# Substitutions in a nanobody designed against NrdH

The target is the glutaredoxin-like protein NrdH from Bacilli.

Target sequence: MEVIVYSKSGCPECVFTKKFLEEENILYKEKRVDQNKAYLDEVIELGFSSLPVVKIGDQIFSGYQPDKLQTLV

Starting nanobody (VHH), numbered sequentially along the chain: QVQLQESGGGLVQAGGSLRLSCTTSGFTSESYFLSWFRQAPGEEREFVGRINYRGTVIRYADSVKGRFTISRDNAKNTFYLQMNSLKTEDTAVYYCAATDLLTDEEYWGQGTQVTVSS

Structure prediction before any mutation:
């Protein structure tokens, strides 16, 4: 199941989300929206107005949500 | 700098319609969202709806779905809130706001009063 984290610099919830995944040894791809306009456009067209945006297979949510991240553990 | 100005508020009978406008200026990127919020006396500010810069994604609060429509006119730098089937509980000061996804900066208009009478 593919895990994607859309993130940017200066984003505490992005840091918390990545820390959770790394501490639980969960592989993920990071898409830095502040370093690649294509990734920024992806988030905007998904309709999210804040970061991080996390995609777990078909599930997508925004913010640091450890209850949803726990489903991967 | 970024500026937002609401207009179009007023008094309307229940069941009626009203269109609010938000004139925008000073945006230099496509990373922002325009939102409508409202606040009734003694209540917290409530999200109404949001549209992205390109106008391709629009979201609404459940309380207004099917009755309110957000649109934009790029030529006029203006965003609209079309309010139909108005109810007395829609009475509030309506605010236009902008949030930049990259910087997290927020910008707010001064608000426009909408009063729905029975």
């Amino acid at each position: 199941m593919e895990v994607i984290v859309y993130s940017k610099s200066g984003c505490p919830e992005c840091v918390f989300t990545k820390k959770f995944l790394e501490e639980e040894n969960i592989l993920y791809k990071e898409k830095r929206v502040d370093q690649n306009k294509a990734y920024l456009d992806e988030v905007i067209e998904l309709g999210f107005s804040s970061l991080p945006v996390v995609k777990i297979g078909d599930q997508i949510f925004s913010g640091y949500q450890p209850d949803k991240l726990q489903t991967l553990v | 700098q970024v500026q937002l100005q609401e207009s179009g508020g007023g008094l309307v009978q229940a069941g009626g319609s009203l269109r609010l406008s938000c004139t925008t200026s000073g945006f230099t990127s496509e990373s922002y969202f325009l939102s409508w919020f409202r606040q009734a006396p003694g209540e917290e500010r409530e999200f109404v709806g949001r549209i992205n810069y390109r106008g391709t994604v629009i979201r609404y609060a459940d309380s207004v779905k099917g009755r309110f429509t957000i649109s934009r006119d790029n030529a006029k730098n203006t965003f609209y809130l079309q309010m139909n089937s108005l109810k007395t509980e829609d009475t509030a000061v309506y605010y236009c706001a902008a949030t930049d996804l990259l910087t997290d900066e927020e910008y707010w208009g001064q608000g426009t009063q909408v009063t729905v009478s029975s």

All structures and binding effects described here are computed, not measured, and may be mistaken.

(1) N52→R with L102→H, applied to the starting design, yields a much looser predicted binder. Beforehand, N52 in CDR2 rests on target I44, while L102 in CDR3 lies against target V33, D34 and L40 and hydrogen-bonds through its backbone to target K8. The new design has no reliable pose. Polar replacements may suit these largely hydrophobic contacts poorly, but their effects cannot be separated.

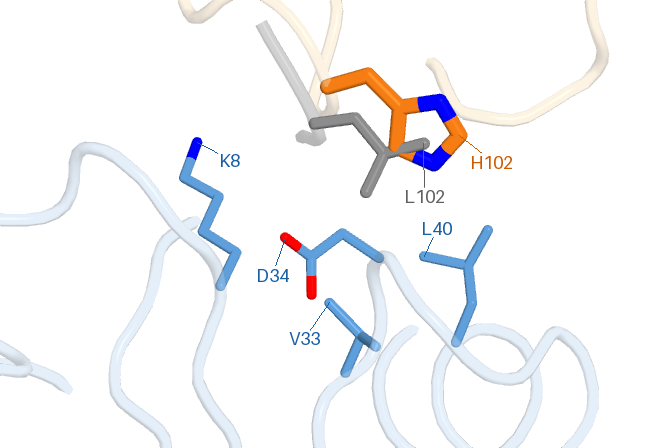
L102→H near target K8, V33, D34 and L40, with the variant laid onto the earlier pose, the old side chain gray, the new one orange and target residues blue. In every panel, a dashed line is a polar contact in that particular model; the discussion ignores those that don't recur across predictions.

(2) Following E30→Y, T56→R and L101→I, the target is predicted to be bound worse than by the starting design. Originally, binder E30 grazes target I44, T56 hydrogen-bonds to target E45, and L101 sits against target V43, S49, S50 and L51. The variant cannot be placed with confidence, so it is unclear which change matters.

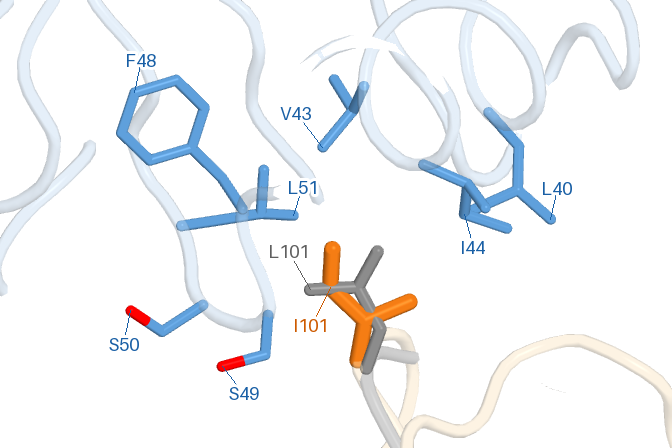
L101→I among target L40, V43, I44 and F48 to L51.

(3) The binder is altered by R50→N, and its predicted grip stays about as it was. The shorter CDR2 side chain only brushes target S49, on which the arginine rested, and binder R59 loses a hydrogen bond to the backbone of target L46. Neither contact appears essential. The starting design is retained.

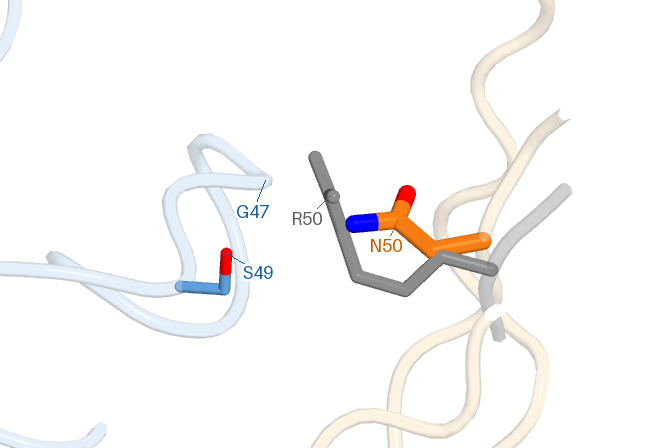
R50→N beside target G47 and S49.

(4) N52→S with D104→E gives a looser binder in the prediction. The first shortens a side chain lying on target I44, and the second lengthens the CDR3 acid that forms a salt bridge with target K8. Glutamate keeps the charge but may position it less well, although without a dependable pose this is conjecture.

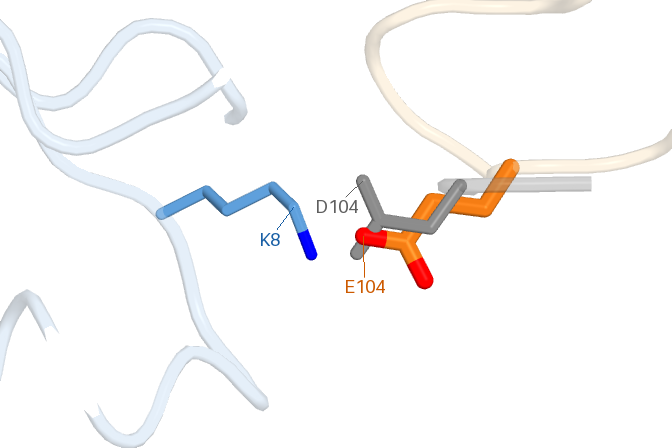
D104→E beside target K8.

(5) After L102→R alone, the target is expected to be bound far worse than by the starting design, and no convincing complex emerges. The loss can here be assigned to one position. Leucine covers the nonpolar side chains of target V33 and L40, where a long, charged arginine would probably be costly to bury.

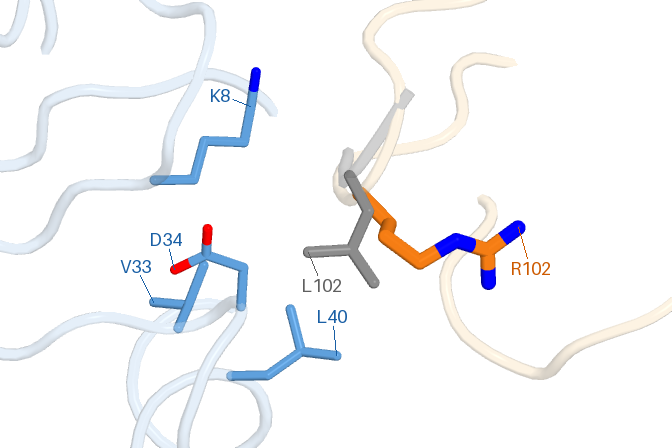
L102→R near target K8, V33, D34 and L40.

(6) The binder receives L101→W and T103→E, and its modelled grip is greatly loosened. L101 fits between target V43 and the target loop from S49 to L51, whereas T103 scarcely reaches target K8. Tryptophan may be too large for the leucine's site, but the pose is uncertain and the glutamate could also contribute.

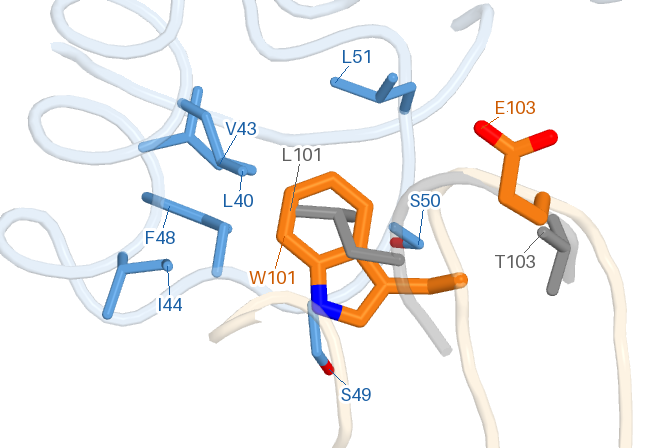
L101→W and T103→E, with target L40, V43, I44 and F48 to L51.

(7) S31→R, T56→R and V57→A together yield a weaker predicted binder. Binder S31 lies at the edge of target L40 and I44, T56 hydrogen-bonds to target E45, and V57 rests on target E45 and G47. The added arginines might seem to complement the acidic E45, yet no trustworthy pose results. Crowding or lost valine packing could be responsible.

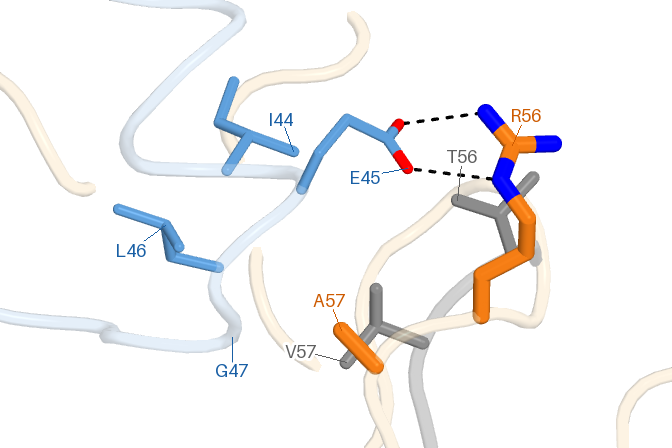
V57→A and T56→R beside target I44, E45, L46 and G47.

(8) Following R54→E, L101→W and L102→F, predicted binding is far worse than for the starting design. Binder R54 lies near the like charge of target K37 but forms a salt bridge with target D41, so reversing its charge may exchange one repulsion for another. Both CDR3 leucines also become bulkier aromatics. The complex is too uncertain to distinguish these effects.

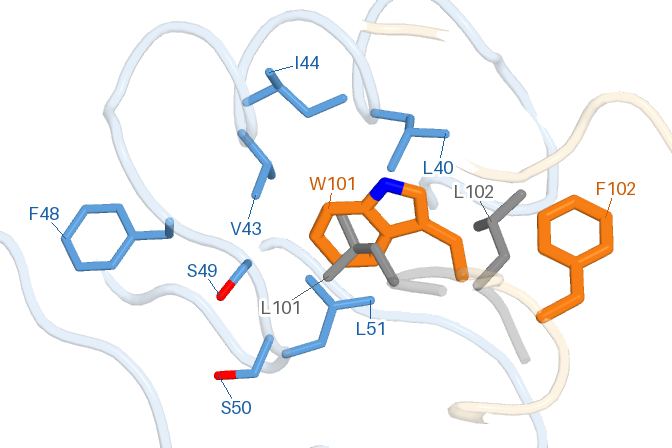
L101→W and L102→F, with target L40, V43, I44 and F48 to L51.

(9) The binder is altered by T103→Q, which loosens its computed grip and leaves no reliable pose. The threonine makes only marginal contact with target K8, so the contacts do not explain the loss. It may instead help to shape CDR3.

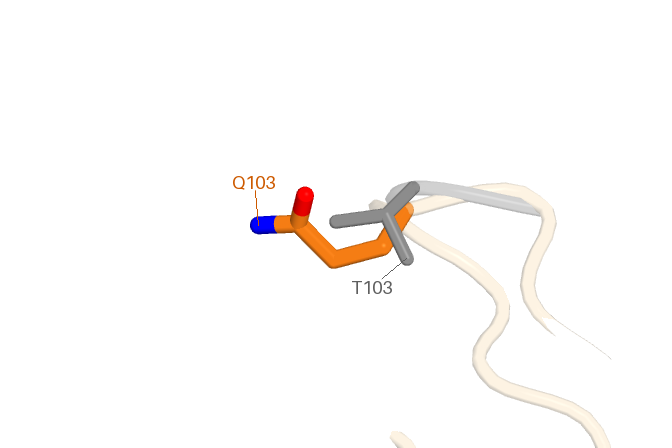
T103→Q, with no target residue close enough to be drawn.

(10) N52→V, L101→V and L102→D produce a much looser predicted binder, which cannot be confidently placed. The substitutions alter the contact with target I44, shorten the side chain reaching target V43 and L51, and put an acid where leucine met target V33, D34 and L40. Lost hydrophobic packing and repulsion from D34 are both plausible causes.

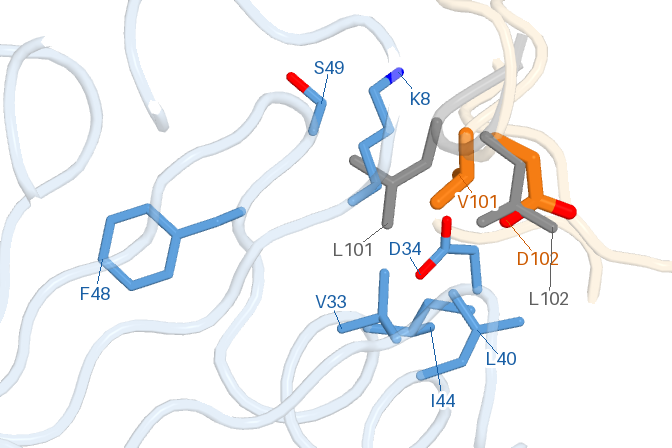
L101→V and L102→D laid onto the earlier pose, with target K8, V33, D34, L40, I44, F48 and S49.

(11) Following F33→W, the target is predicted to be bound better than by the starting design. The CDR1 tryptophan keeps the phenylalanine's contacts with target I44, F48 and S49, adds G47, and hydrogen-bonds to the backbone of F48. Its larger ring and indole NH, a donor that phenylalanine lacks, probably outweigh the loss of two contacts with target G47, namely packing by binder V57 and a hydrogen bond from binder R59. This becomes the best design so far, and W33 is carried forward.

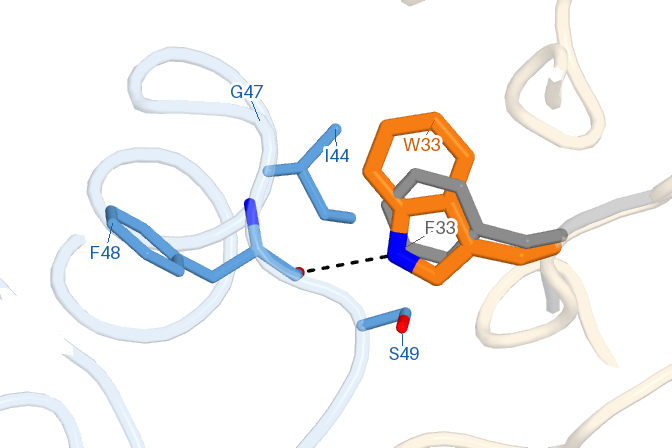
F33→W against target I44, G47, F48 and S49.

(12) The W33 binder is altered by R54→N, V57→A and R59→S, and its predicted grip is loosened. In this background, R54 lies near target K37, V57 rests on target I44 and E45, and R59 hydrogen-bonds to the E45 backbone. Afterwards, N54 and S59 make no lasting contact and A57 only skims I44. Any relief of repulsion from K37 seems insufficient to offset this thinning of the CDR2 surface.

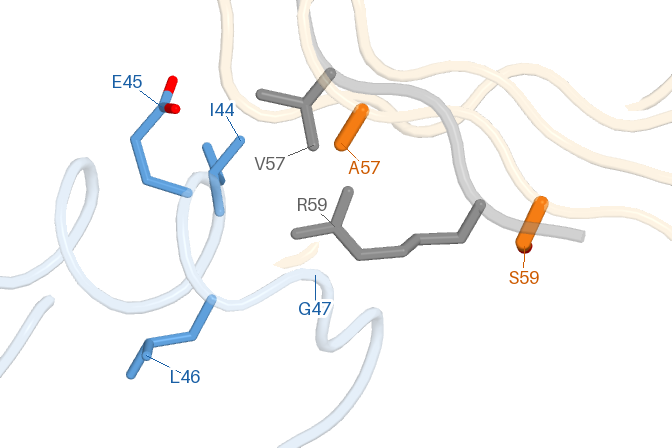
V57→A and R59→S beside target I44, E45, L46 and G47.

(13) V57→K with L101→I, applied to the best design so far, yields a looser modelled binder. K57 hydrogen-bonds to the backbone of target E45 and still rests on that residue, but both it and binder W33 lose packing against target I44. I101 trades target V43 and S50 for I44 while keeping L40 and S49. Poorer coverage of I44 by CDR1 and CDR2 may matter, though neither substitution is isolated.

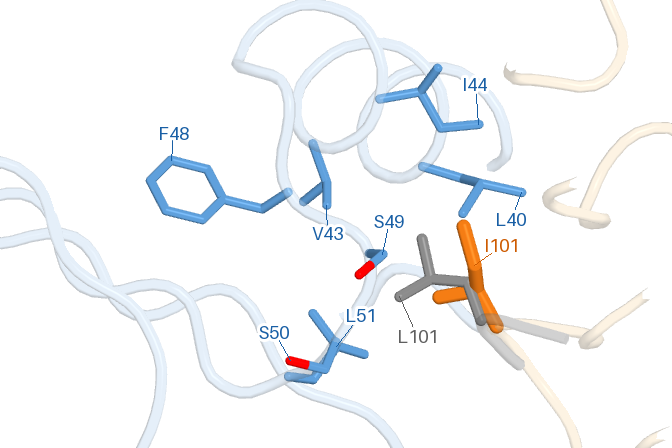
L101→I among target L40, V43, I44 and F48 to L51.

(14) After R50→Y, the target is expected to be bound far worse than by the best design so far. The arginine lay against target S49, and the tyrosine variant finds no convincing pose. Since the smaller asparagine was tolerated in design 3, albeit alongside F33, a rigid ring crowding the target loop is a likelier cause than the loss of charge.

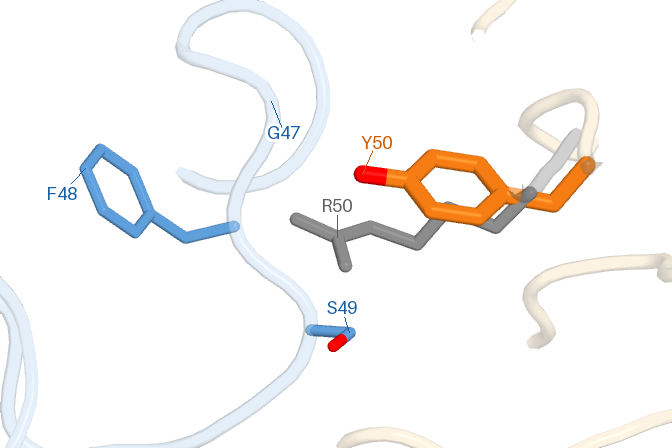
R50→Y beside target G47, F48 and S49.

(15) The binder receives S31→G, N52→V and L102→M, and its computed grip weakens. It also adopts a different pose. Binder residue 102 leaves target V33, D34 and L40 for P12, V15 and F16, residue 52 moves from target I44 to F20 and P66, and G31 grazes target F16. These contacts reflect relocation of the binder and say little about how each substitution fits the original site.

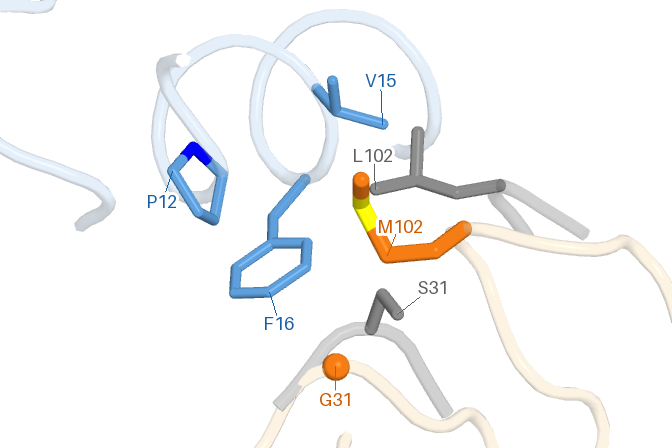
L102→M and S31→G near target P12, V15 and F16, with the old binder laid onto the new pose.

(16) R50→K, R59→Q and L101→I together yield a tighter predicted binder. K50 exchanges packing on target S49 for a hydrogen bond to the backbone of target G47, a natural pairing for an ammonium group. Q59 gives up the bond to target E45 and only brushes L46 and G47. I101 keeps its backbone bond to target K8 and contacts target I44 and L51 in place of V43 and S50. Credit cannot be divided from this design alone, and all three substitutions are carried forward.

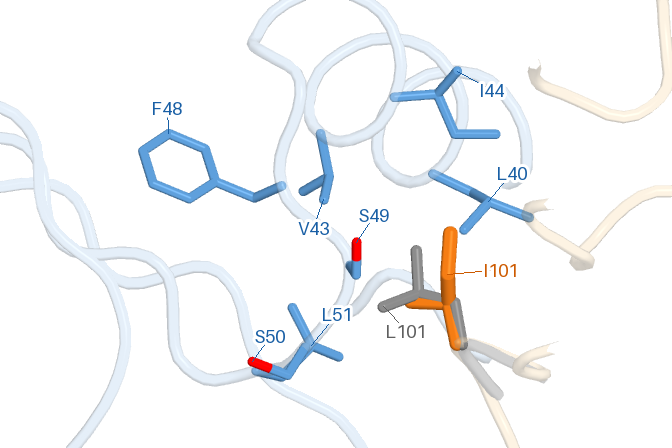
L101→I with target L40, V43, I44 and F48 to L51.

(17) Following I101→M and L102→Y, predicted binding is worse than for the best design so far. Both backbone hydrogen bonds to target K8 persist, but M101 loses target L51 while gaining V43, and Y102 loses target V33. The loss therefore seems to lie in side-chain fit, with the branched aliphatic pair matching this surface more closely.

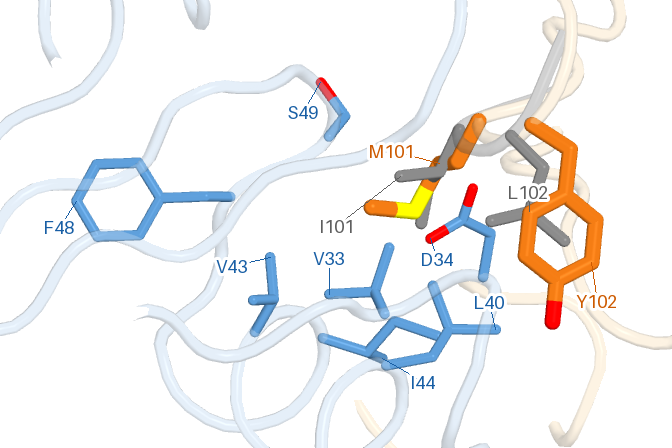
I101→M and L102→Y, with target V33, D34, L40, V43, I44, F48 and S49.

(18) The binder is altered by Q59→R and I101→L, and its predicted grip is essentially unchanged. R59 only skirts target E45 to G47, while L101 regains target V43 and S50 in place of I44 and L51. These reversions leave R50→K as the sole difference from design 11, which points to the lysine as the main source of the gain in design 16. Q59 and I101 are retained.

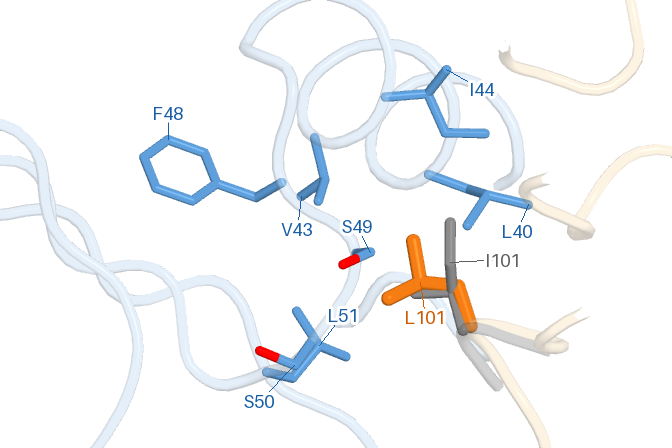
I101→L among target L40, V43, I44 and F48 to L51.

(19) N52→S with T99→S, applied to the best design so far, yields a tighter binder in the prediction. Binder S52 only grazes target I44, on which the asparagine rested, and S99 in CDR3 loses the threonine's faint contact with target S49. The contacts do not explain the gain, although smaller side chains might let their neighbours settle more favourably. Both substitutions are kept.

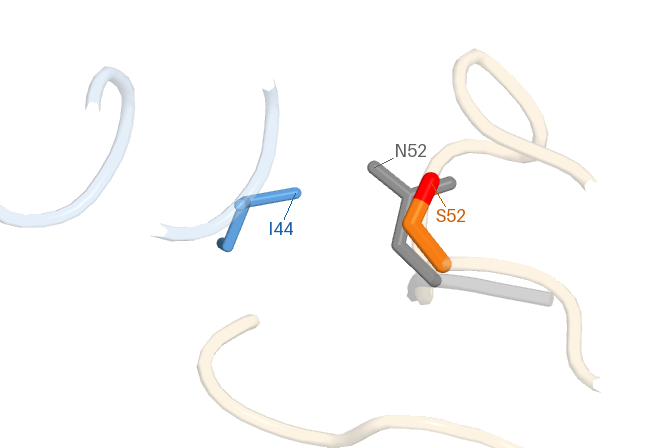
N52→S beside target I44.

Design 19 is the best overall and carries F33→W, R50→K, N52→S, R59→Q, T99→S and L101→I. It is predicted to bind far better than the starting design, and its interface is modelled with moderate confidence.

Final sequence: QVQLQESGGGLVQAGGSLRLSCTTSGFTSESYWLSWFRQAPGEEREFVGKISYRGTVIQYADSVKGRFTISRDNAKNTFYLQMNSLKTEDTAVYYCAASDILTDEEYWGQGTQVTVSS

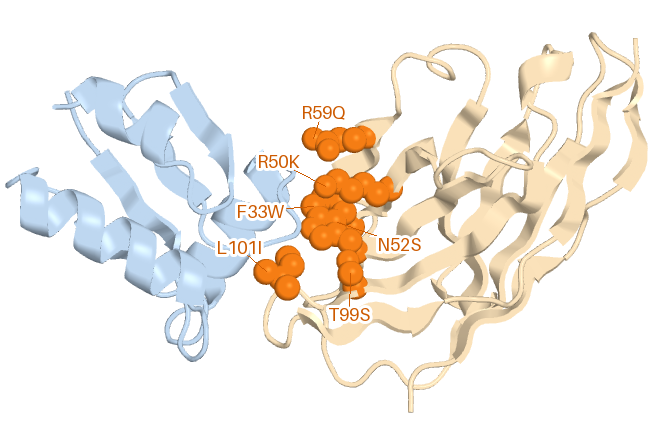
The whole final complex, with the target pale blue, the binder pale orange and side chains that differ from the start shown as orange spheres.

Taken together, the predictions favour a binder that covers the hydrophobic helix face at target L40 and I44 and donates hydrogen bonds to the adjacent loop backbone at G47 and F48. Tryptophan at binder position 33 does both, and lysine at 50 supplies the bond to G47. In CDR3, they favour leucine or isoleucine at 101 and leucine at 102, with both backbones bonded to target K8. Threonine is preferred to glutamine at 103. The salt bridge from binder D104 to K8 and the packing of binder V57 on target I44 and E45 appear worth preserving, though neither position is changed alone. Serines at 52 and 99 are supported only as a pair.

The predictions most clearly disfavour arginine at binder position 102 and tyrosine at 50. More tentatively, because the evidence comes from combined substitutions, they argue against other replacements of L102, tryptophan at 101, arginine at 56, and shortening the side chains at 54, 57 and 59 together.